# Design review: a minibinder for a Gemmatimonadota thioesterase family protein

Target, a thioesterase family protein from Gemmatimonadota: MPLPFRVQQRVRWSDCDPLGIIWYGSYLKYFEAAEHDMMRASGLPFETLRLERGVQIPRKAFQVEFHSPAQMDELLDVECGVAKIGQTSLTFRFEAYRASDRAHRASATLTVVSVVKETMQKRPIPDWMREALHPFVIK

Starting binder, 65 residues: MRLDEHMRVIFAMDDDGRAYIQFRPIGAPPDEAEVVYVPPSWVGLSLSAYGDILDAAYREYLARR

Predicted complex (target, then binder):
């Protein structure tokens, strides 16, 4: 079952090694772009969080699994969702599939911590943030 | 072992607060995992920066093989 948010990404020449196979770091760029776009779709782009709400979400833990390599010019479905909303933390999940047949390319989880921008002290995930992210929570 | 084939990679901190990257083939037991210590600065960086950190750690991982 697809994750709640999806964007499509073409594997570009600049994303590949000289043999035309994706460089594994390119998936991390795609996942970050998908995270950024999902937050924007929630109404809480990172700039709004930082400047208007005084919240930052530094990265705490990251895991990635590489399943099979994508090739130059391949179209990927890059999927993102919220796996967990804890007291002070959020865990995002990411998947990359070849769009044509759902061949599994990579998967990842990213855990971030909610902090007060000025002090960097942990704070509870605010109710308004839980509400904004709720449509993207993985069932 | 190839990074682009069934590999799990974990960015983590040990009990002493040292940052590391763990490499483990998917399906391998945890005691076959290999770790490479890295600068602790990745914790505050964007995911886009993780690729270069991973690449440096992976080269060291391969050099041990």
């Amino acid at each position: 079952m697809p994750l709640p948010f999806r964007v499509q990404q073409r594997v570009r020449w600049s994303d590949c090694d000289p043999l035309g196979i994706i460089w594994y770091g390119s998936y991390l760029k795609y996942f970050e772009a998908a995270e950024h776009d999902m937050m924007r779709a929630s109404g809480l782009p990172f700039e709004t969080l930082r400047l208007e709400r005084g919240v930052q979400i530094p990265r705490k833990a990251f895991q990635v699994e590489f399943h099979s390599p994508a090739q130059m010019d391949e179209l990927l479905d890059v999927e993102c969702g919220v796996a967990k909303i804890g007291q002070t933390s959020l865990t995002f999940r990411f998947e990359a599939y070849r769009a044509s047949d759902r061949a599994h390319r990579a998967s990842a989880t990213l855990t971030v911590v909610s902090v007060v921008k000025e002090t960097m002290q942990k704070r509870p995930i605010p109710d308004w943030m839980r509400e904004a992210l709720h449509p993207f929570v993985i069932k | 072992m190839r990074l682009d084939e069934h590999m799990r990679v974990i960015f983590a901190m040990d009990d002493d607060g040292r940052a590391y990257i763990q490499f483990r083939p998917i399906g391998a037991p945890p005691d076959e995992a290999e770790v490479v210590y890295v600068p602790p600065s990745w914790v505050g960086l964007s995911l886009s920066a993780y690729g270069d950190i991973l690449d440096a750690a992976y080269r060291e991982y391969l050099a041990r093989r």

All structures here were modeled, and every binding outcome is a prediction from those models rather than a measurement.

The site combined a strand edge with a neighboring helical surface. The binder's first strand paired with the target backbone at Phe62, Val64 and Phe66, and binder Arg8 formed a salt bridge with target Glu65. The binder's first helix ran from target Glu32 past Phe62 to Tyr24. Each step mutated the best design so far, the incumbent, and was compared with it.

Step 1. D4H+Y50M gave a predicted gain and became the incumbent. Binder loop residue 4 went from grazing target Phe66 to resting against Pro69. In the helix, Met50 lay on target Phe62 as tyrosine had. Binder Val43 and Leu45 gained backbone hydrogen bonds to target Arg59, and Leu47 reached Leu28, although Asp55 stopped packing against Tyr24. Flexible methionine may have let the binder settle closer, but this step could not separate the two mutations.

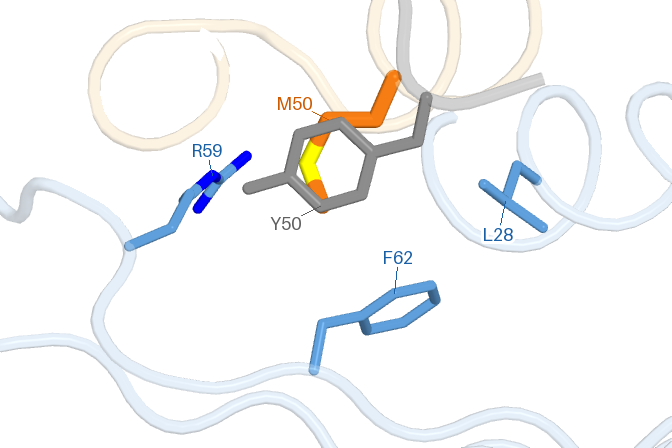
Y50M with target Leu28, Arg59 and Phe62, showing the old side chain in gray, the new one in orange and target residues in blue. These views use one predicted model apiece and draw its polar contacts as dashes; a bond that most other predictions lack is treated as absent in the text.

Step 2. With S46P+R59A, predicted affinity was lower. Binder Ser46, just ahead of the helix, had hydrogen-bonded to target Glu32, which proline could not do. Binder Arg59, in the helix, had only brushed target Trp23, and alanine made no lasting contact. The missing hydrogen bond seemed the likelier cost, though neither mutation was tried alone.

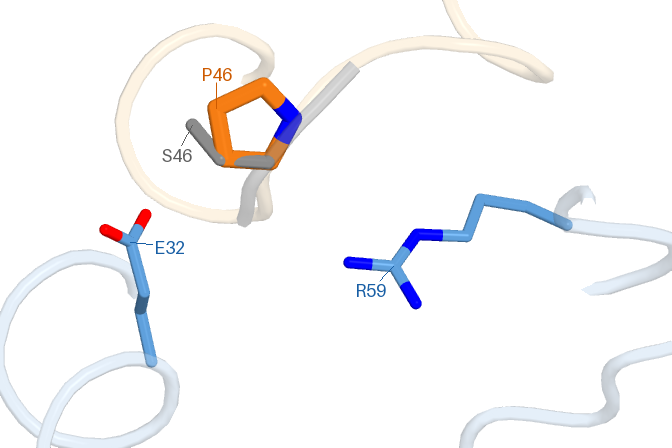
S46P with target Glu32 and Arg59.

Step 3. V43R was expected to be a stronger binder and was carried forward. Valine in this binder loop had packed against target Arg59 and shared a backbone hydrogen bond with it. Arginine kept that bond and traded the packing for another hydrogen bond to the same residue's backbone. That added anchor plausibly outweighed bringing two positive charges near each other.

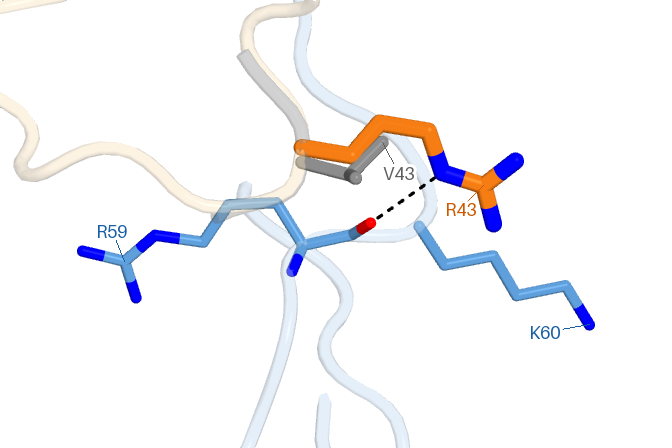
V43R with target Arg59 and Lys60.

Step 4. M50V+D55V produced a large predicted loss. In the binder helix, Val50 still touched target Phe62 and added Leu28. Val55 stayed against Trp23 but lacked aspartate's hydrogen bond to the Gly25 backbone. Binder Ser46 also lost its bond to target Glu32, and Leu47 left Phe31 and Phe94. Two beta-branched residues, which helices accommodate poorly, may have disturbed how the helix sat.

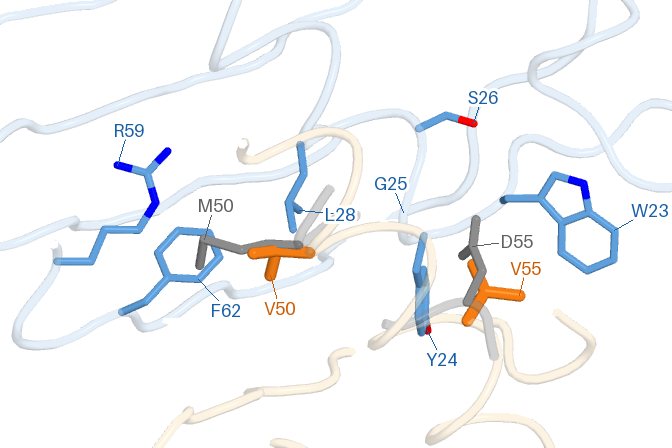
M50V+D55V with target Trp23, Tyr24, Gly25, Leu28 and Phe62 among the residues drawn.

Step 5. Predicted affinity was far lower for W42T. Tryptophan in the binder loop had lain against target Arg59. Threonine replaced that packing with a backbone hydrogen bond, while binder Arg43 lost its own backbone pairing with Arg59. The broad indole ring, a good partner for arginine, probably helped hold the loop in place.

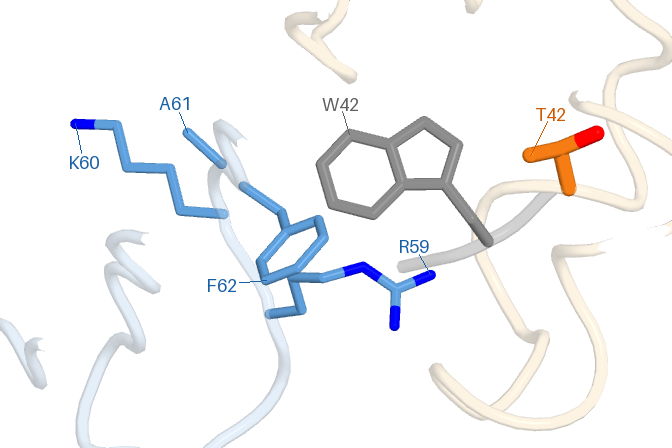
W42T with target Arg59, Lys60, Ala61 and Phe62.

Step 6. M7L left predicted affinity about the same, so the incumbent stayed. Like methionine, leucine in the binder's first strand packed against target Tyr24 and paired with the Phe66 backbone. Either medium-sized nonpolar side chain appeared to fit.

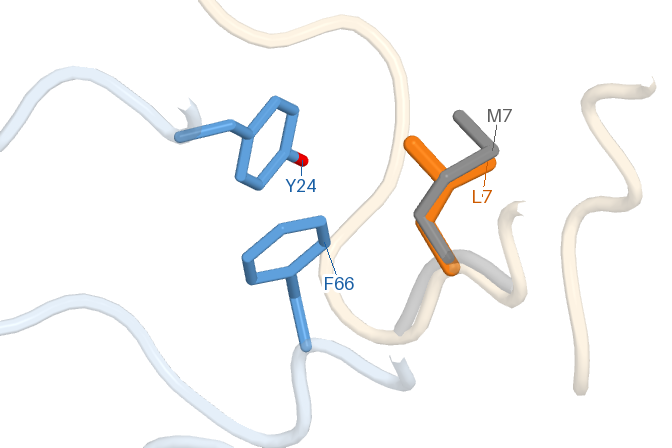
M7L with target Tyr24 and Phe66.

Step 7. H6W made no appreciable difference to predicted binding and was not kept. Histidine in the loop before the binder's strand had packed against and hydrogen-bonded to target His67. Tryptophan also packed there and bonded to the His67 backbone, so the larger ring seemed to do an equivalent job.

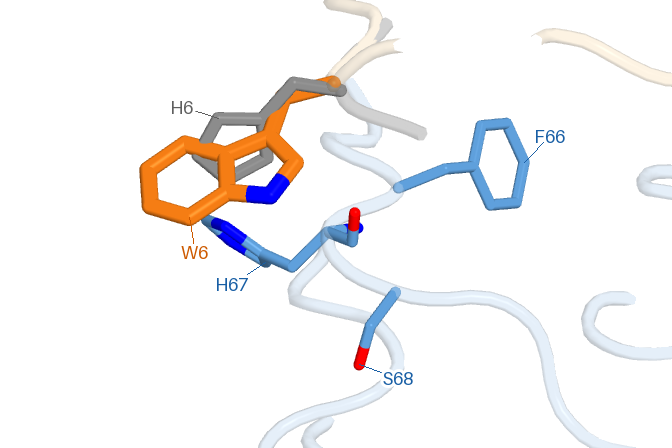
H6W with target Phe66, His67 and Ser68.

Step 8. M50Y, restoring the starting residue, was expected to be a much weaker binder. Both side chains touched target Phe62, so the local contacts did not explain the drop. Elsewhere, binder His6 lost its packing on target His67, Met7 on Tyr24 and Asp55 on Trp23, while Leu3 returned to Tyr24 and Phe66. The rigid ring may have shifted the binder. This reversal suggested that methionine had contributed to the predicted gain in step 1.

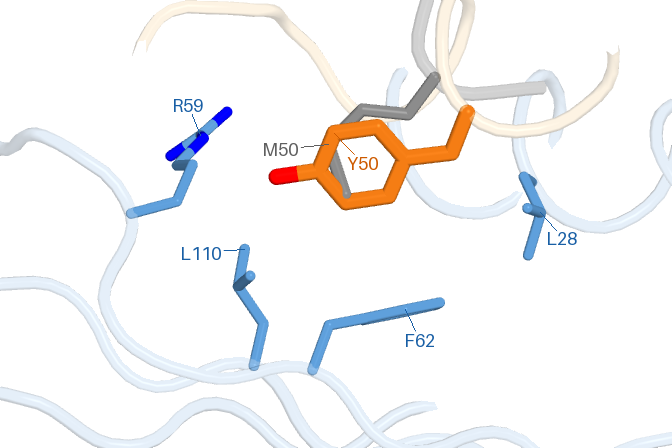
M50Y with target Leu28, Arg59, Phe62 and Leu110.

Step 9. A predicted loss followed S46E+D55Y. Binder Glu46 gained a salt bridge with target Arg59 and a hydrogen bond to His36, but gave up serine's bond to Glu32 and placed a negative charge near Glu32 and Glu35. Binder Tyr55 kept the Trp23 contact without the bond to Gly25. Charge repulsion and the missing bonds could each have contributed.

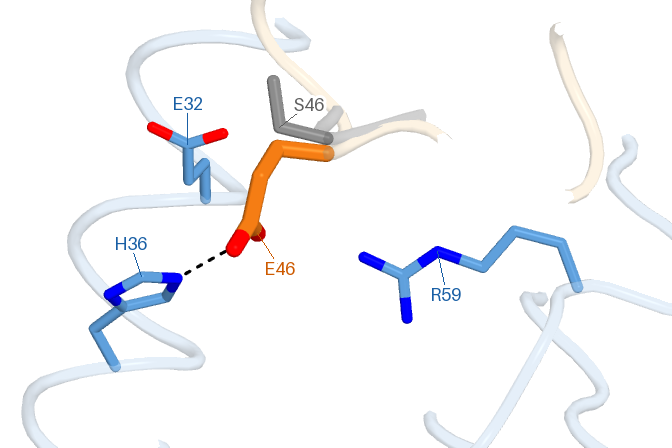
S46E with target Glu32, His36 and Arg59.

Step 10. L47F sharply lowered predicted affinity. At the start of the binder helix, leucine had nestled among target Leu28, Phe31, Glu32, Phe62, Phe94 and Leu110. Phenylalanine retained most of these neighbors but lost Phe94 and touched Arg59, and binder Arg43 lost its backbone pairing with that arginine. The ring was probably too bulky to sit as deeply.

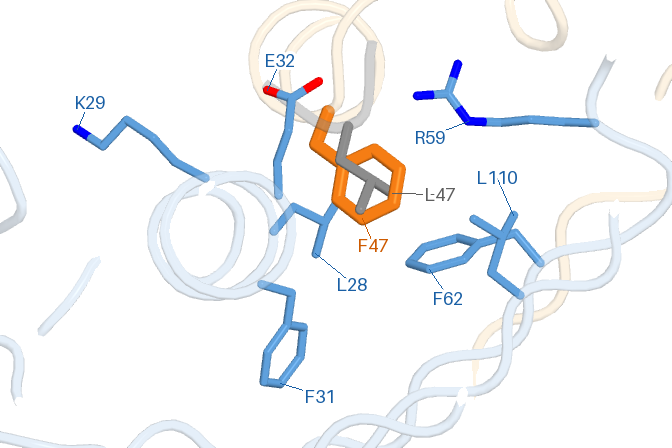
L47F with the main surrounding target residues Leu28, Phe31, Glu32, Arg59, Phe62 and Leu110.

Step 11. For V9E, the predicted loss was large. Valine in the binder strand had packed against target Val64 and Phe66. Glutamate preserved the backbone pairing and the Phe66 contact but no longer packed against Val64. A charge on this nonpolar surface was likely costly, and a new salt bridge from binder Asp52 to target Lys29 did not make up for it.

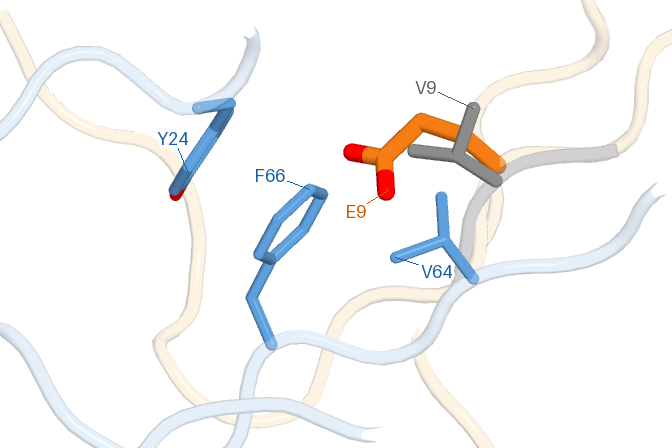
V9E with target Tyr24, Val64 and Phe66.

Step 12. L54Y+Y58L was expected to be a far weaker binder. In the binder helix, Leu54 had touched target Tyr24, Leu28 and Phe66, and tyrosine there lost Leu28. Binder Tyr58 had rested on target Tyr24, whereas leucine found no stable partner. Binder Met7 left Tyr24 too. The pair apparently broke up the nonpolar cluster around that ring, with each mutation's share unknown.

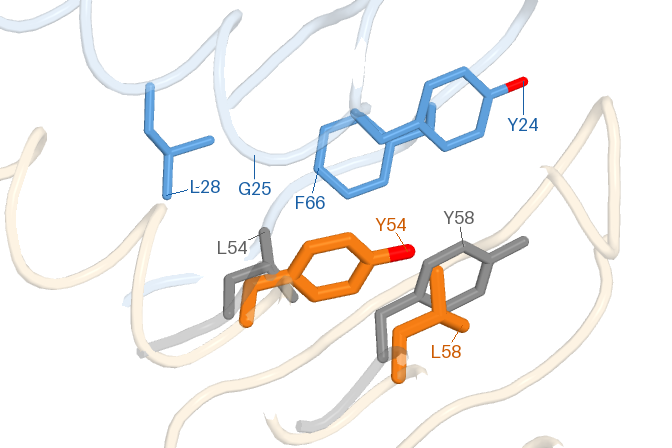
L54Y+Y58L with target Tyr24, Gly25, Leu28 and Phe66.

Step 13. Predicted affinity was lower with M7P. Proline kept the binder strand's backbone bond to target Phe66 but lost methionine's contact with Tyr24, and binder His6 stopped packing against His67. The short, constrained ring presumably could not reach as methionine and leucine had.

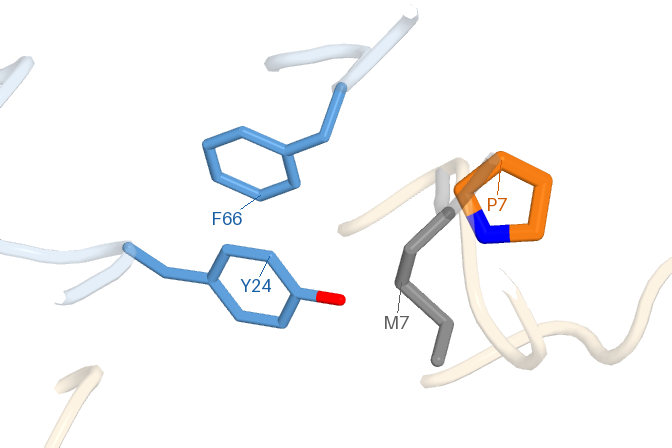
M7P with target Tyr24 and Phe66.

Step 14. M7W was also a predicted loss. Tryptophan likewise kept the backbone bond to target Phe66 and lost Tyr24, which binder Leu3 touched instead. Binder Asp55 lost its bond to target Gly25. With leucine tolerated and both proline and tryptophan disfavored, fit against Tyr24 seemed to matter more than bulk.

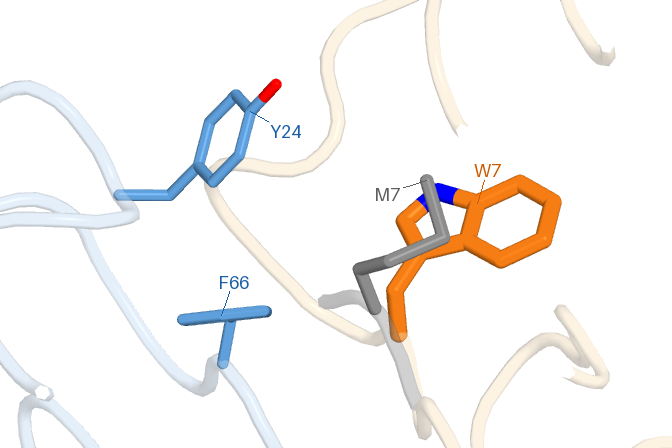
M7W with target Tyr24 and Phe66.

Step 15. L54F+D55F was expected to be a weaker binder. In the binder helix, Phe54 kept target Tyr24 and Phe66 but exchanged Leu28 for Gly25. Phe55 touched Trp23 without aspartate's bond to Gly25. Both aromatics tried at position 54 had thus missed Leu28, suggesting that leucine's shape suited it better, though neither was tested alone.

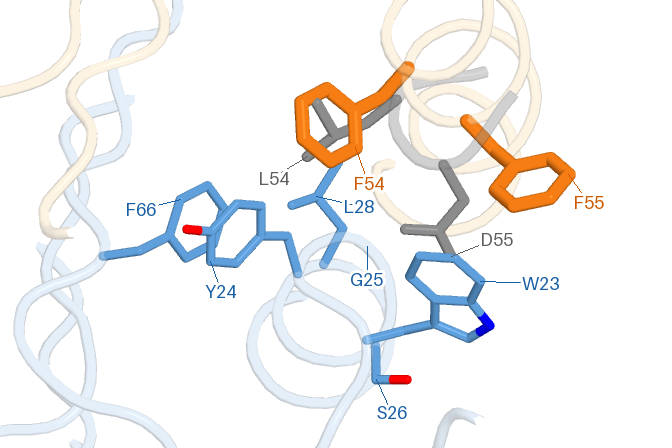
L54F+D55F with target Trp23, Tyr24, Gly25, Leu28 and Phe66 among the residues drawn.

Step 16. M50W brought a steep drop in predicted affinity. From the binder helix, tryptophan kept methionine's contact with target Phe62 and added Arg59 and Leu110. However, binder Trp42 lost its packing on target Arg59, His6 on His67 and Met7 on Tyr24. As with tyrosine, a rigid ring here appeared to unsettle contacts elsewhere.

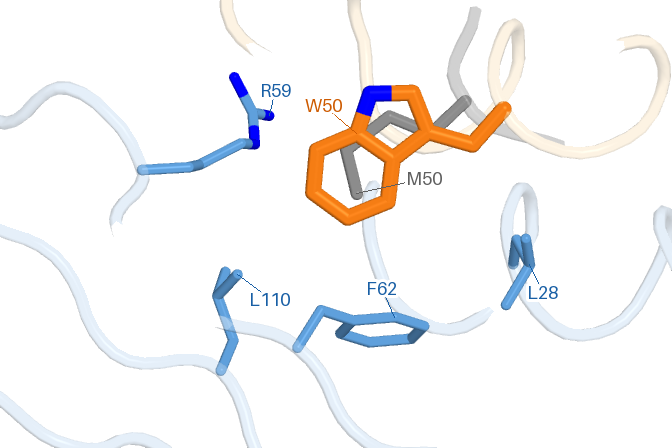
M50W with target Leu28, Arg59, Phe62 and Leu110.

The best design came from step 3 and carried D4H+V43R+Y50M. It was expected to be a much stronger binder than the start, and its interface was modeled with confidence.

Final binder: MRLHEHMRVIFAMDDDGRAYIQFRPIGAPPDEAEVVYVPPSWRGLSLSAMGDILDAAYREYLARR

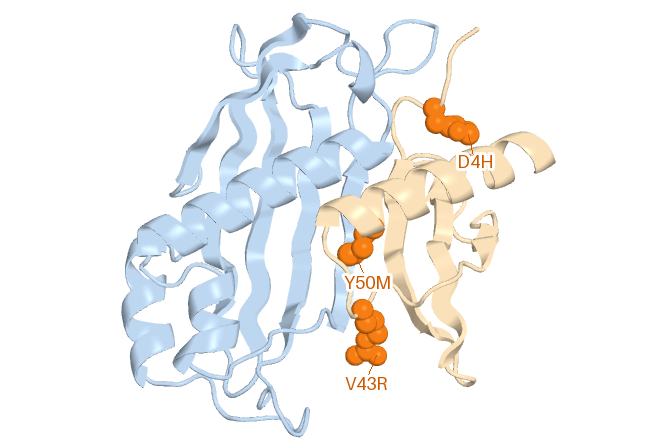
The whole final complex, with the target in pale blue, the binder in pale orange and side chains that differ from the start as orange spheres.

The predictions favored a binder that paired with the target's Phe62 to Phe66 strand edge and covered the adjacent nonpolar surface with aliphatic side chains. That meant valine at binder position 9, methionine or leucine at 7, leucine at 47 and methionine at 50. In the loop, they favored Trp42 against target Arg59 and Arg43 bonded to its backbone. Position 6 accepted histidine or tryptophan.

Support for binder Ser46 at target Glu32, Asp55 at Gly25, and Leu54 and Tyr58 around Tyr24 came only from paired mutations and was less certain. Binder Arg8, Phe11 and Ser48 held their contacts but were never varied. The predictions argued against aromatics at 47 and 50, proline or tryptophan at 7, a negative charge at 9 and a small residue at 42. More tentatively, they disfavored aromatics at 54 and an acid beside target Glu32 and Glu35.